Designing an antibody Fv against MerD

The target is MerD, a helix-turn-helix transcriptional regulator associated with bacterial mercury resistance. The site is mostly helical and rich in arginine, with hydrophobic side chains and exposed backbone between the charges.

Target sequence: MNAYTVSRLALDAGVSVHIVRDYLLRGLLRPVACTTGGYGLFDDAALQRLCFVRAAFEAGIGLGALARLCRALDAANCDETAAQLAVLRQFVERRREALANLEVQLAAMPTAPAQHAESLP

Starting Fv: VH: EVQLQQSGPGLVKPSQTLSLTCAISGDSVSTTRAFWNWIRQSPSRGLEWLGRTDYRSSWYNDYAVSVKSRITINPDTSKNQFSLQLNSVTPEDTAVYYCAREGGSTDDSAYFWALTVWGQGTMVTVSS VL: QAVVTQPASVSGSPGQSITISCTGTSSDDLENNFVSWYQQHPGKAPKLIIYEDSKRPSGISYRFSGSKSGNTASLTISGLQAEDEANYYCSSFNIRPSFGGGTKVTVL

Here is the predicted structure of the unmutated complex.
């Protein structure tokens, strides 16, 4: 059983303690327990959630949408969780489509003769 | 019952530094449960967020891109206040300046998605 | 630049209900963020009246209600009263707040 302090959680997720504390305040993370000194303790599920939230945020998903998902998960509301996951999948799909469109436009920019367009990787 | 009281001069000459202070009562500037913001309001740009400072194991600042090269926000724990400095001001910086608390209620963590308490405002005119 | 847009003005008669809209400039801005609403009387600081799309702080009248559907948030003021005449701002809140241009509410 892993019990993480805020410092260890931040280290293992590759983020600052500042980020972990911000996410606690915003409802994106919850401790599994508190010490008698008032320090939060976290488990492996909290680490997995932190890594997911960071990856989603870095991909352009807003913390508001992520907070709604985290609340649905914490409330064990299966219908709301499914609804919020569907919203997030739509965000990802729209961003993927926008990036693909941009790649086409970049490949079409005049840097070489028209007979040879760059291949996509 | 958190209250924010602003102070500072209302007239600043171009190219000088605008300096304002926000005194906090009912809370500590070093609380880990709130972030401390500056916002300004002018007829041409409306409400515009300038930046914030917060304490989360150490002091962190976040500044709006539009003013990042000229702005500094400093906490002062001994006086329980935080300040705004804006360098090299021009008439475009004429506005009402507000300090505001983000978050900080223990009865609803959701307050961290809003500016919950505002100072009274300070009209700052930049003019020769 | 503002991420959200609001109408410049809305009016209504005492006792009626009015609605102020707030629309994201990109198709998912408001779905992606939380919305808050602020009331500002002339010469006064803004006051928070709605947070997290639809929640009221303690002390805010039930006559104020907020909602969000897709990329549009709405503030509804029911039972309109003279003291409701003010400017109203929506804010899209992610890491940093951004504000709409404000809506002047006039009570006829």

All structures and outcomes here are computed, so they describe the predicted quality of an interface that no experiment has tested. Numbering is sequential along each chain, not by an antibody scheme. Binder residues are marked heavy or light; all others belong to MerD. Each variant is compared with the parent, the best design so far.

1. What follows from changing light asparagine 32 to proline and light glutamate 52 to phenylalanine? Prediction: a large loss, with no reliable pose. In the parent, light Asn32 hydrogen bonds to the backbone of Gly62 and Ala65, and light Glu52 forms a salt bridge with Arg71. Proline lacks a backbone NH and phenylalanine lacks charge, so either could be responsible.

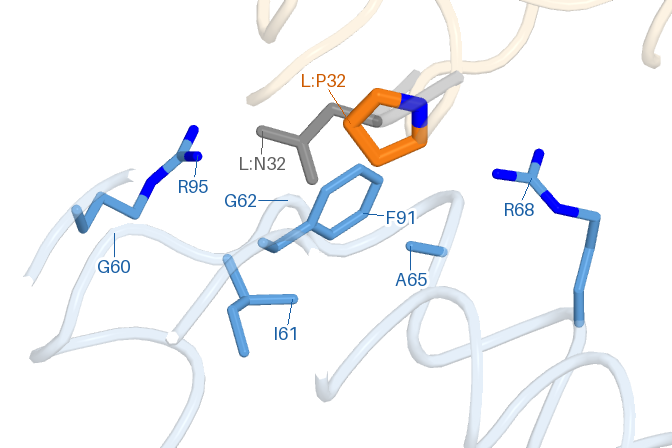
Light asparagine 32 to proline, overlaid on the parent's pose near Gly62 and Ala65, with the old side chain gray, the new orange and target residues blue. Dashes in these pictures mark polar contacts in a single prediction; the text follows the consensus of the predictions, so the two can differ.

2. How does the Fv respond to heavy phenylalanine 35 to methionine with light phenylalanine 34 to leucine? Prediction: the modelled interface deteriorates sharply. The parent's heavy Phe35 rests on Leu25, and light Phe34 covers Gly64, Ala67 and Arg68. Flat rings may suit these surfaces better, though the variant cannot be placed with confidence.

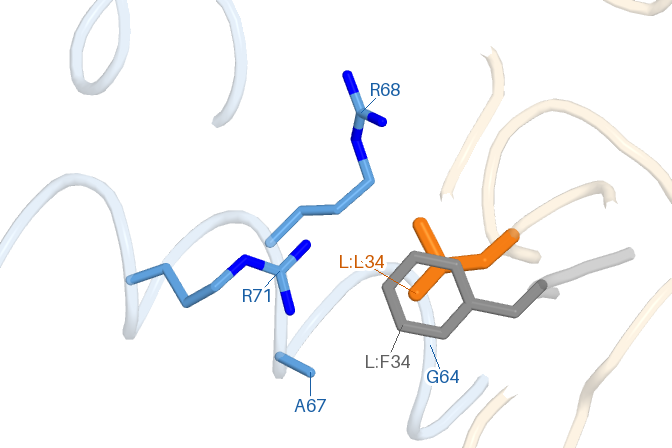
Light phenylalanine 34 to leucine, beside Gly64, Ala67 and Arg68.

3. What about light asparagine 33 to glutamate with light phenylalanine 34 to tryptophan? Prediction: the predicted effect is negative. Light residue 33 keeps its backbone hydrogen bond to Arg68. Light Trp34 still meets Gly64 and Arg68, but both this position and heavy Trp113 lose Ala67, suggesting that the larger ring disturbs their shared packing.

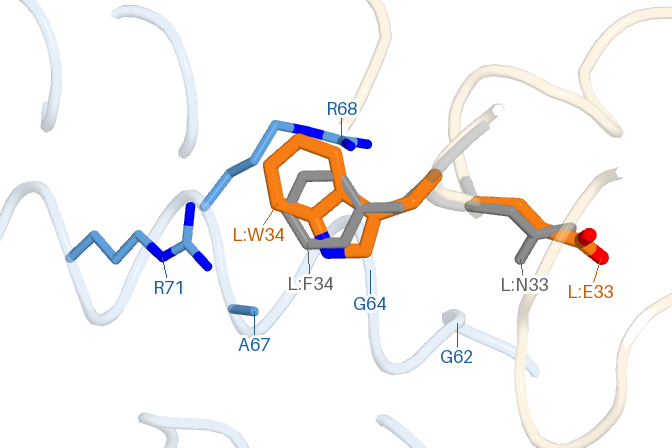
Light asparagine 33 to glutamate and phenylalanine 34 to tryptophan, near Ala67 and Arg68.

4. What comes of heavy alanine 110 to valine plus light aspartate 28 to glutamine, asparagine 32 to leucine and phenylalanine 93 to asparagine? Prediction: the set is computed to be unfavorable. Light Gln28 gives up salt bridges to Arg94 and Arg95, and light Leu32 loses the hydrogen bond to Gly62. These polar losses probably matter most, since the other two positions at most graze MerD.

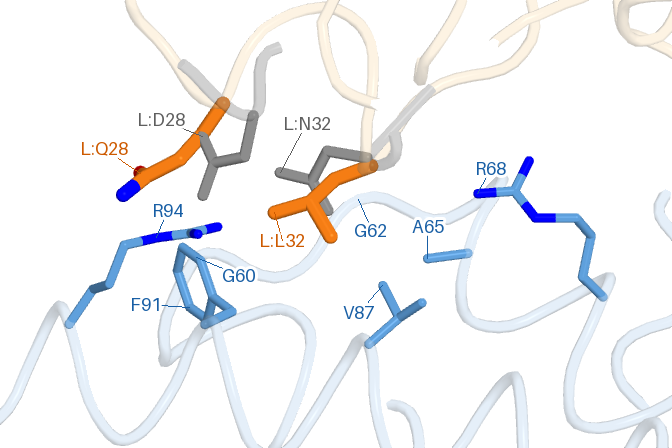
Light aspartate 28 to glutamine and asparagine 32 to leucine, near Gly62, Phe91 and Arg94.

5. How do heavy arginine 56 to glutamine, phenylalanine 112 to tyrosine and tryptophan 113 to tyrosine fare with light phenylalanine 34 to aspartate? Prediction: predicted binding is greatly reduced, and no dependable pose emerges. The mutations remove heavy Arg56's charge beside Asp22 and alter rings lying against Leu25, Leu63 and Gly64, so no single cause stands out.

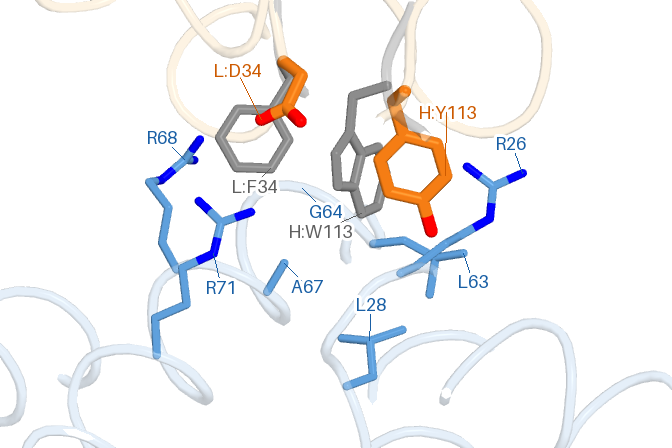
Heavy tryptophan 113 to tyrosine and light phenylalanine 34 to aspartate, on the parent's pose near Leu63 and Gly64.

6. What is the effect of heavy arginine 52 to leucine and arginine 56 to lysine? Prediction: a large predicted loss, leaving the pose uncertain. Removing heavy Arg52 might ease repulsion from Arg26, yet the pair shows no benefit. Lysine may also fail to reproduce heavy Arg56's hydrogen bonds to His18.

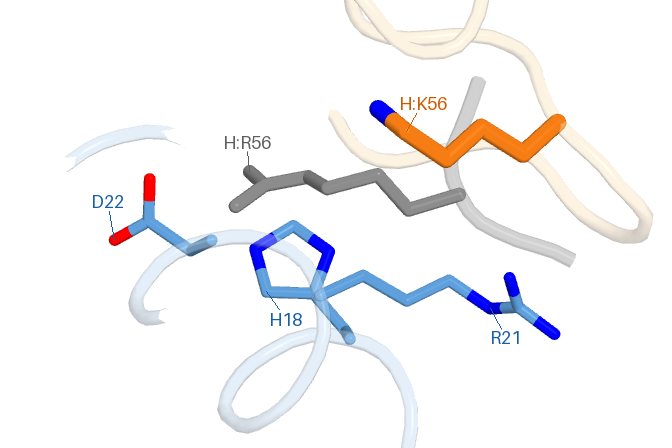
Heavy arginine 56 to lysine, on the parent's pose beside His18, Arg21 and Asp22.

7. What happens with heavy arginine 56 to methionine and tyrosine 60 to arginine? Prediction: the modelled interface improves. Heavy Met56 lies against Val17, His18 and Arg21, while heavy Arg60 keeps the tyrosine's His18 contact and takes over the Asp22 salt bridge, despite nearby Arg21. Heavy Asp54 gains a salt bridge to Arg21. Dividing packing and charge pairing between two positions plausibly helps. Both mutations carry forward.

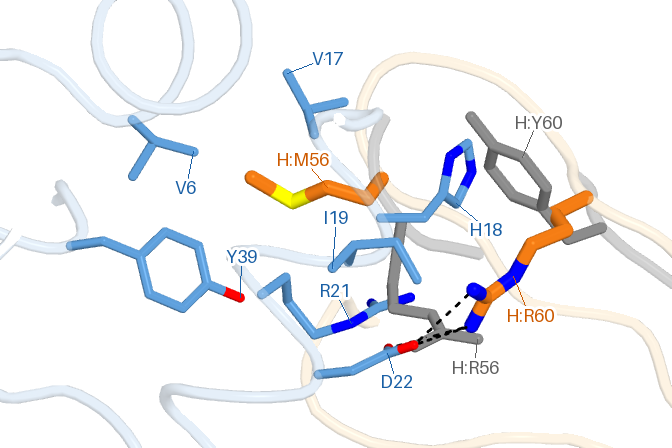
Heavy arginine 56 to methionine and tyrosine 60 to arginine, near Val17, His18 and Asp22.

8. What results from heavy tryptophan 113 to glutamate and light asparagine 33 to glutamine? Prediction: the predicted effect is strongly negative, with no trustworthy pose. Heavy Trp113 spans Arg26, Leu63 and Gly64, a surface glutamate is unlikely to cover. Light Asn33 contacts Arg68 through its backbone, making it the weaker suspect.

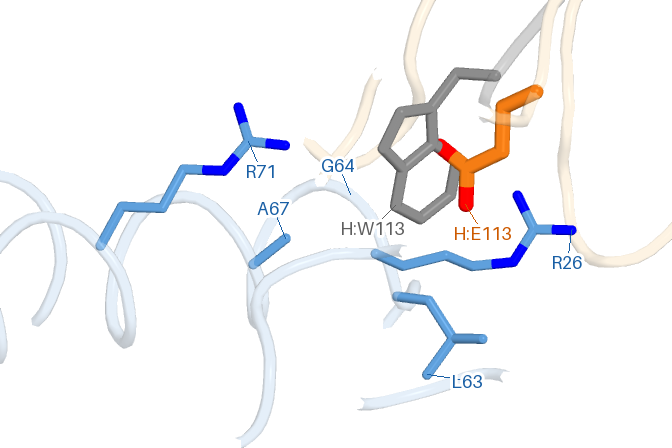
Heavy tryptophan 113 to glutamate, on the parent's pose near Arg26 and Leu63.

9. How does heavy methionine 56 to tryptophan combine with heavy arginine 60 to asparagine? Prediction: predicted binding is reduced. Heavy Trp56 retains Arg21 but loses Val17 and His18, perhaps because it is too bulky. Heavy Asn60 hydrogen bonds to His18 but, being neutral, forfeits the Asp22 salt bridge.

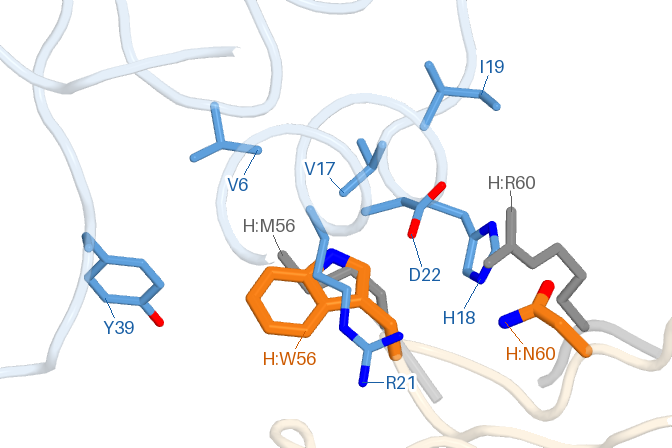
Heavy methionine 56 to tryptophan and arginine 60 to asparagine, near His18, Arg21 and Asp22.

10. What about heavy tryptophan 113 to tyrosine with light glutamate 52 to aspartate? Prediction: the pair is computed to be highly unfavorable. Both mutations keep their chemical class but shrink, which could compromise packing on Leu63 or the reach to Arg71. Without a reliable pose, both explanations remain tentative.

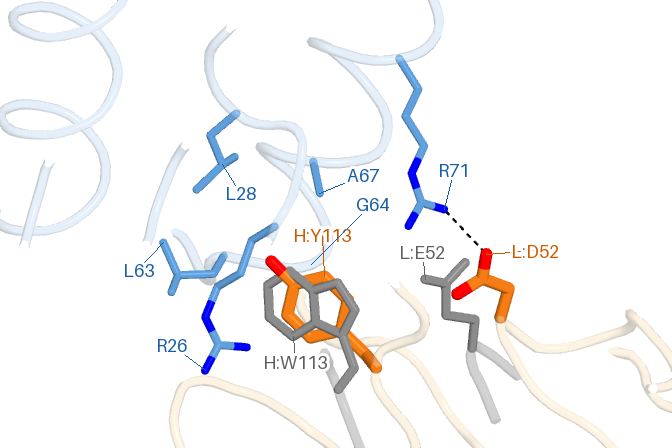
Heavy tryptophan 113 to tyrosine and light glutamate 52 to aspartate, near Leu63 and Arg71.

11. What follows heavy threonine 32 to arginine and light serine 27 to glutamine? Prediction: a predicted loss. Heavy Arg32 keeps the backbone bond to Arg21 and adds contacts with Gly37 and Tyr39, while heavy Phe35 loses Asp22. Light residue 27 only brushes Arg94 either way. The contacts do not clearly explain this result.

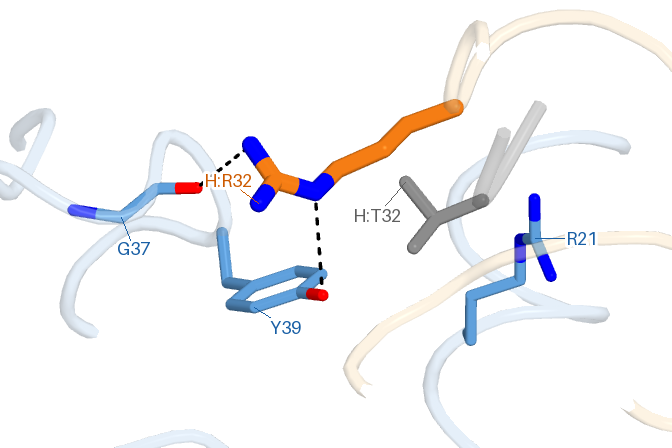
Heavy threonine 32 to arginine, beside Arg21, Gly37 and Tyr39.

12. How do heavy arginine 52 to threonine and light phenylalanine 34 to tyrosine fare? Prediction: the modelled interface deteriorates severely, and placement becomes uncertain. A hydroxyl may fit poorly where light Phe34 meets Gly64 and Arg68. Alternatively, heavy Arg52 may support the Fv's shape despite its proximity to Arg26.

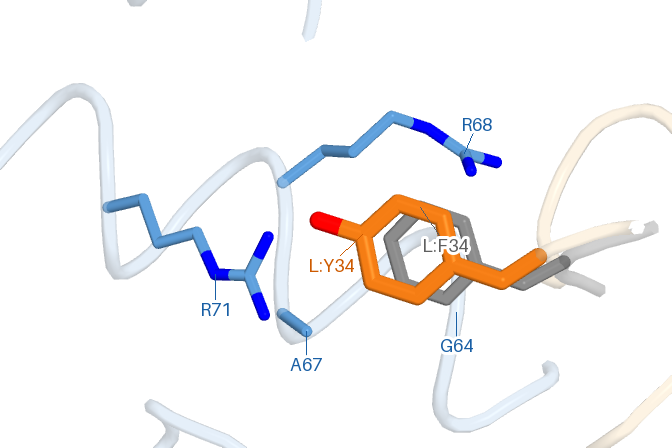
Light phenylalanine 34 to tyrosine, on the parent's pose near Gly64 and Arg68.

13. What comes of heavy aspartate 54 to asparagine and phenylalanine 112 to tyrosine? Prediction: predicted binding is much reduced, with no convincing pose. Asparagine cannot preserve heavy Asp54's salt bridge to Arg21, and tyrosine adds a polar group to a ring resting on Leu25. Either could contribute.

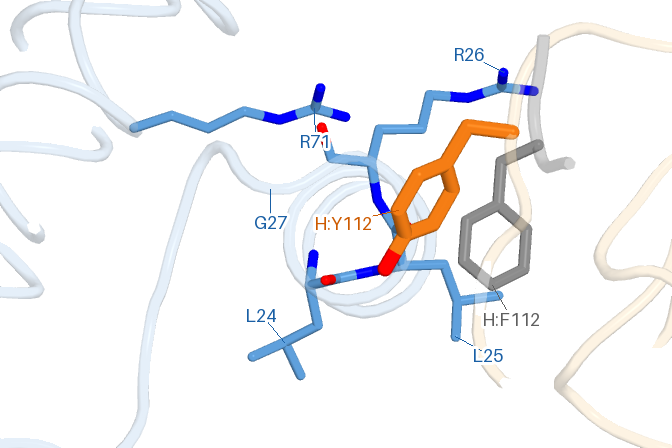
Heavy phenylalanine 112 to tyrosine, on the parent's pose beside Leu25 and Arg26.

14. What happens when heavy phenylalanine 112 to tyrosine and leucine 115 to histidine join light asparagine 32 to glutamate and phenylalanine 34 to glutamate? Prediction: a large predicted loss, without a settled pose. Light Asn32 and Phe34 sit close against the stretch from Gly62 to Arg68, where burying carboxylates may be costly. Heavy Leu115 has no lasting target contact, but neither heavy mutation can be excluded.

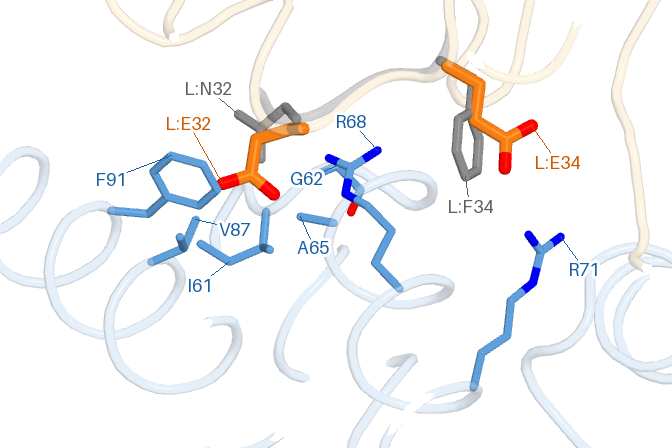
Light asparagine 32 and phenylalanine 34, each to glutamate, on the parent's pose near Ala65 and Arg68.

15. What is the effect of heavy methionine 56 to lysine with light leucine 30 to tryptophan? Prediction: the predicted effect is strongly negative. Heavy Lys56 trades Val17 for Leu25, and Arg21 loses its salt bridge with heavy Asp54 and its bonds to the backbone of heavy Thr32 and Tyr55. The added charge plausibly unsettles this network, since light residue 30 makes no steady contact before or after.

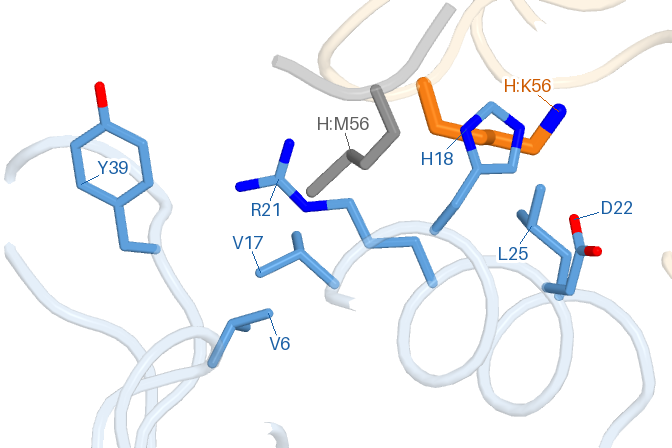
Heavy methionine 56 to lysine, near Val17, Arg21 and Leu25.

16. How do heavy methionine 56 to phenylalanine and serine 58 to lysine fare with light asparagine 32 to threonine and arginine 96 to lysine? Prediction: the set is computed to be favorable. Heavy Phe56 keeps Val17 and Arg21 and reaches Val6 and Tyr39. Light Thr32 preserves the hydrogen bonds to MerD's backbone while adding packing against Ile61 and Ala65. Neither lysine changes its position's contacts. The extra packing may outweigh the backbone bonds to Arg68 lost by light Glu31 and Asn33. All four mutations carry forward.

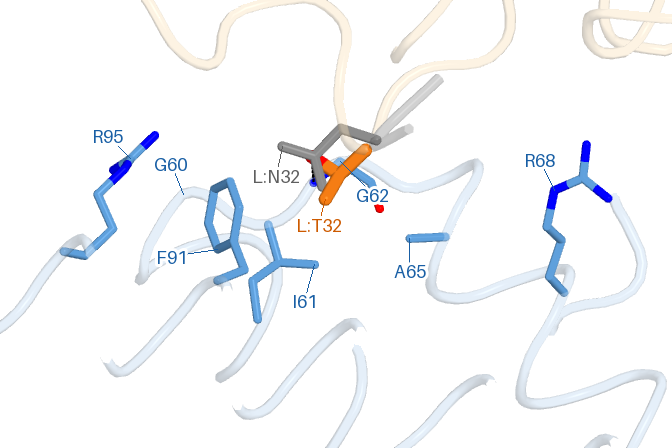
Light asparagine 32 to threonine, near Ile61, Gly62, Ala65 and Phe91.

17. What results from heavy phenylalanine 112 to lysine and light isoleucine 95 to glutamate? Prediction: predicted binding is improved. Heavy residue 112 leaves Leu25 and Arg26, but heavy Tyr111 now packs against both and hydrogen bonds to Arg26. Light Glu95 keeps the Phe57 contact and bonds to Arg26 through its backbone. This rearrangement may explain the gain, though neither mutation is tested alone. Both are kept.

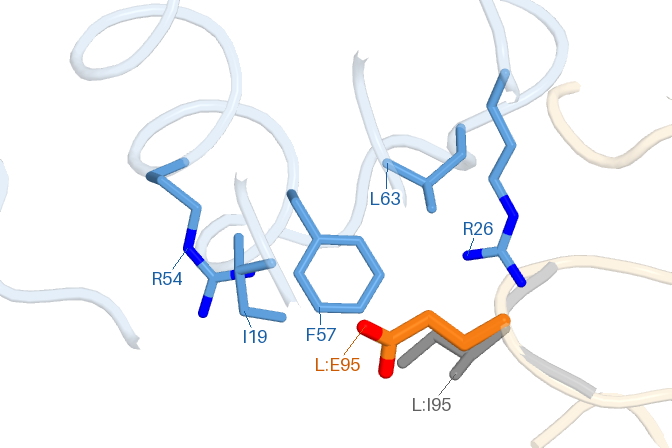
Light isoleucine 95 to glutamate, near Arg26, Arg54 and Phe57.

Variant 17, which inherits from variants 7 and 16, is the best design overall, with a confidently modelled interface and a large predicted gain over the start.

Final Fv: VH: EVQLQQSGPGLVKPSQTLSLTCAISGDSVSTTRAFWNWIRQSPSRGLEWLGRTDYFSKWRNDYAVSVKSRITINPDTSKNQFSLQLNSVTPEDTAVYYCAREGGSTDDSAYKWALTVWGQGTMVTVSS VL: QAVVTQPASVSGSPGQSITISCTGTSSDDLETNFVSWYQQHPGKAPKLIIYEDSKRPSGISYRFSGSKSGNTASLTISGLQAEDEANYYCSSFNEKPSFGGGTKVTVL

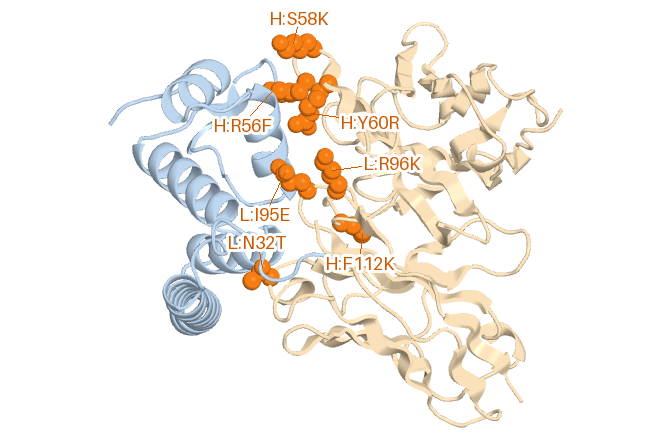
The final complex, with MerD pale blue, the Fv pale orange and side chains that differ from the start as orange spheres.

Against MerD, the predictions favor fitted hydrophobic packing surrounded by specific charge pairs. Heavy position 56 suits methionine or phenylalanine against Val17 and Arg21, with heavy Arg60 pairing with Asp22. They favor heavy Trp113 and light Phe34 over the stretch from Leu63 to Arg68, aromatic cover for Leu25 from heavy Phe35 and Tyr111, and a small polar side chain, threonine or asparagine, at light position 32 to bond with Gly62. Acidic residues meet the target's arginines: heavy Asp54 with Arg21, heavy Glu102 with Arg26, light Glu52 with Arg71, and light Asp28 and Glu31 with Arg95 and Arg94.

The predictions disfavor lysine or tryptophan at heavy 56, tyrosine at heavy 112, replacing heavy Trp113 or light Phe34, and neutralizing the acidic partners that were varied. Variants removing heavy Arg52 also fare poorly, despite its apparent charge conflict. Because every variant combines mutations, each preference at a single position remains an inference.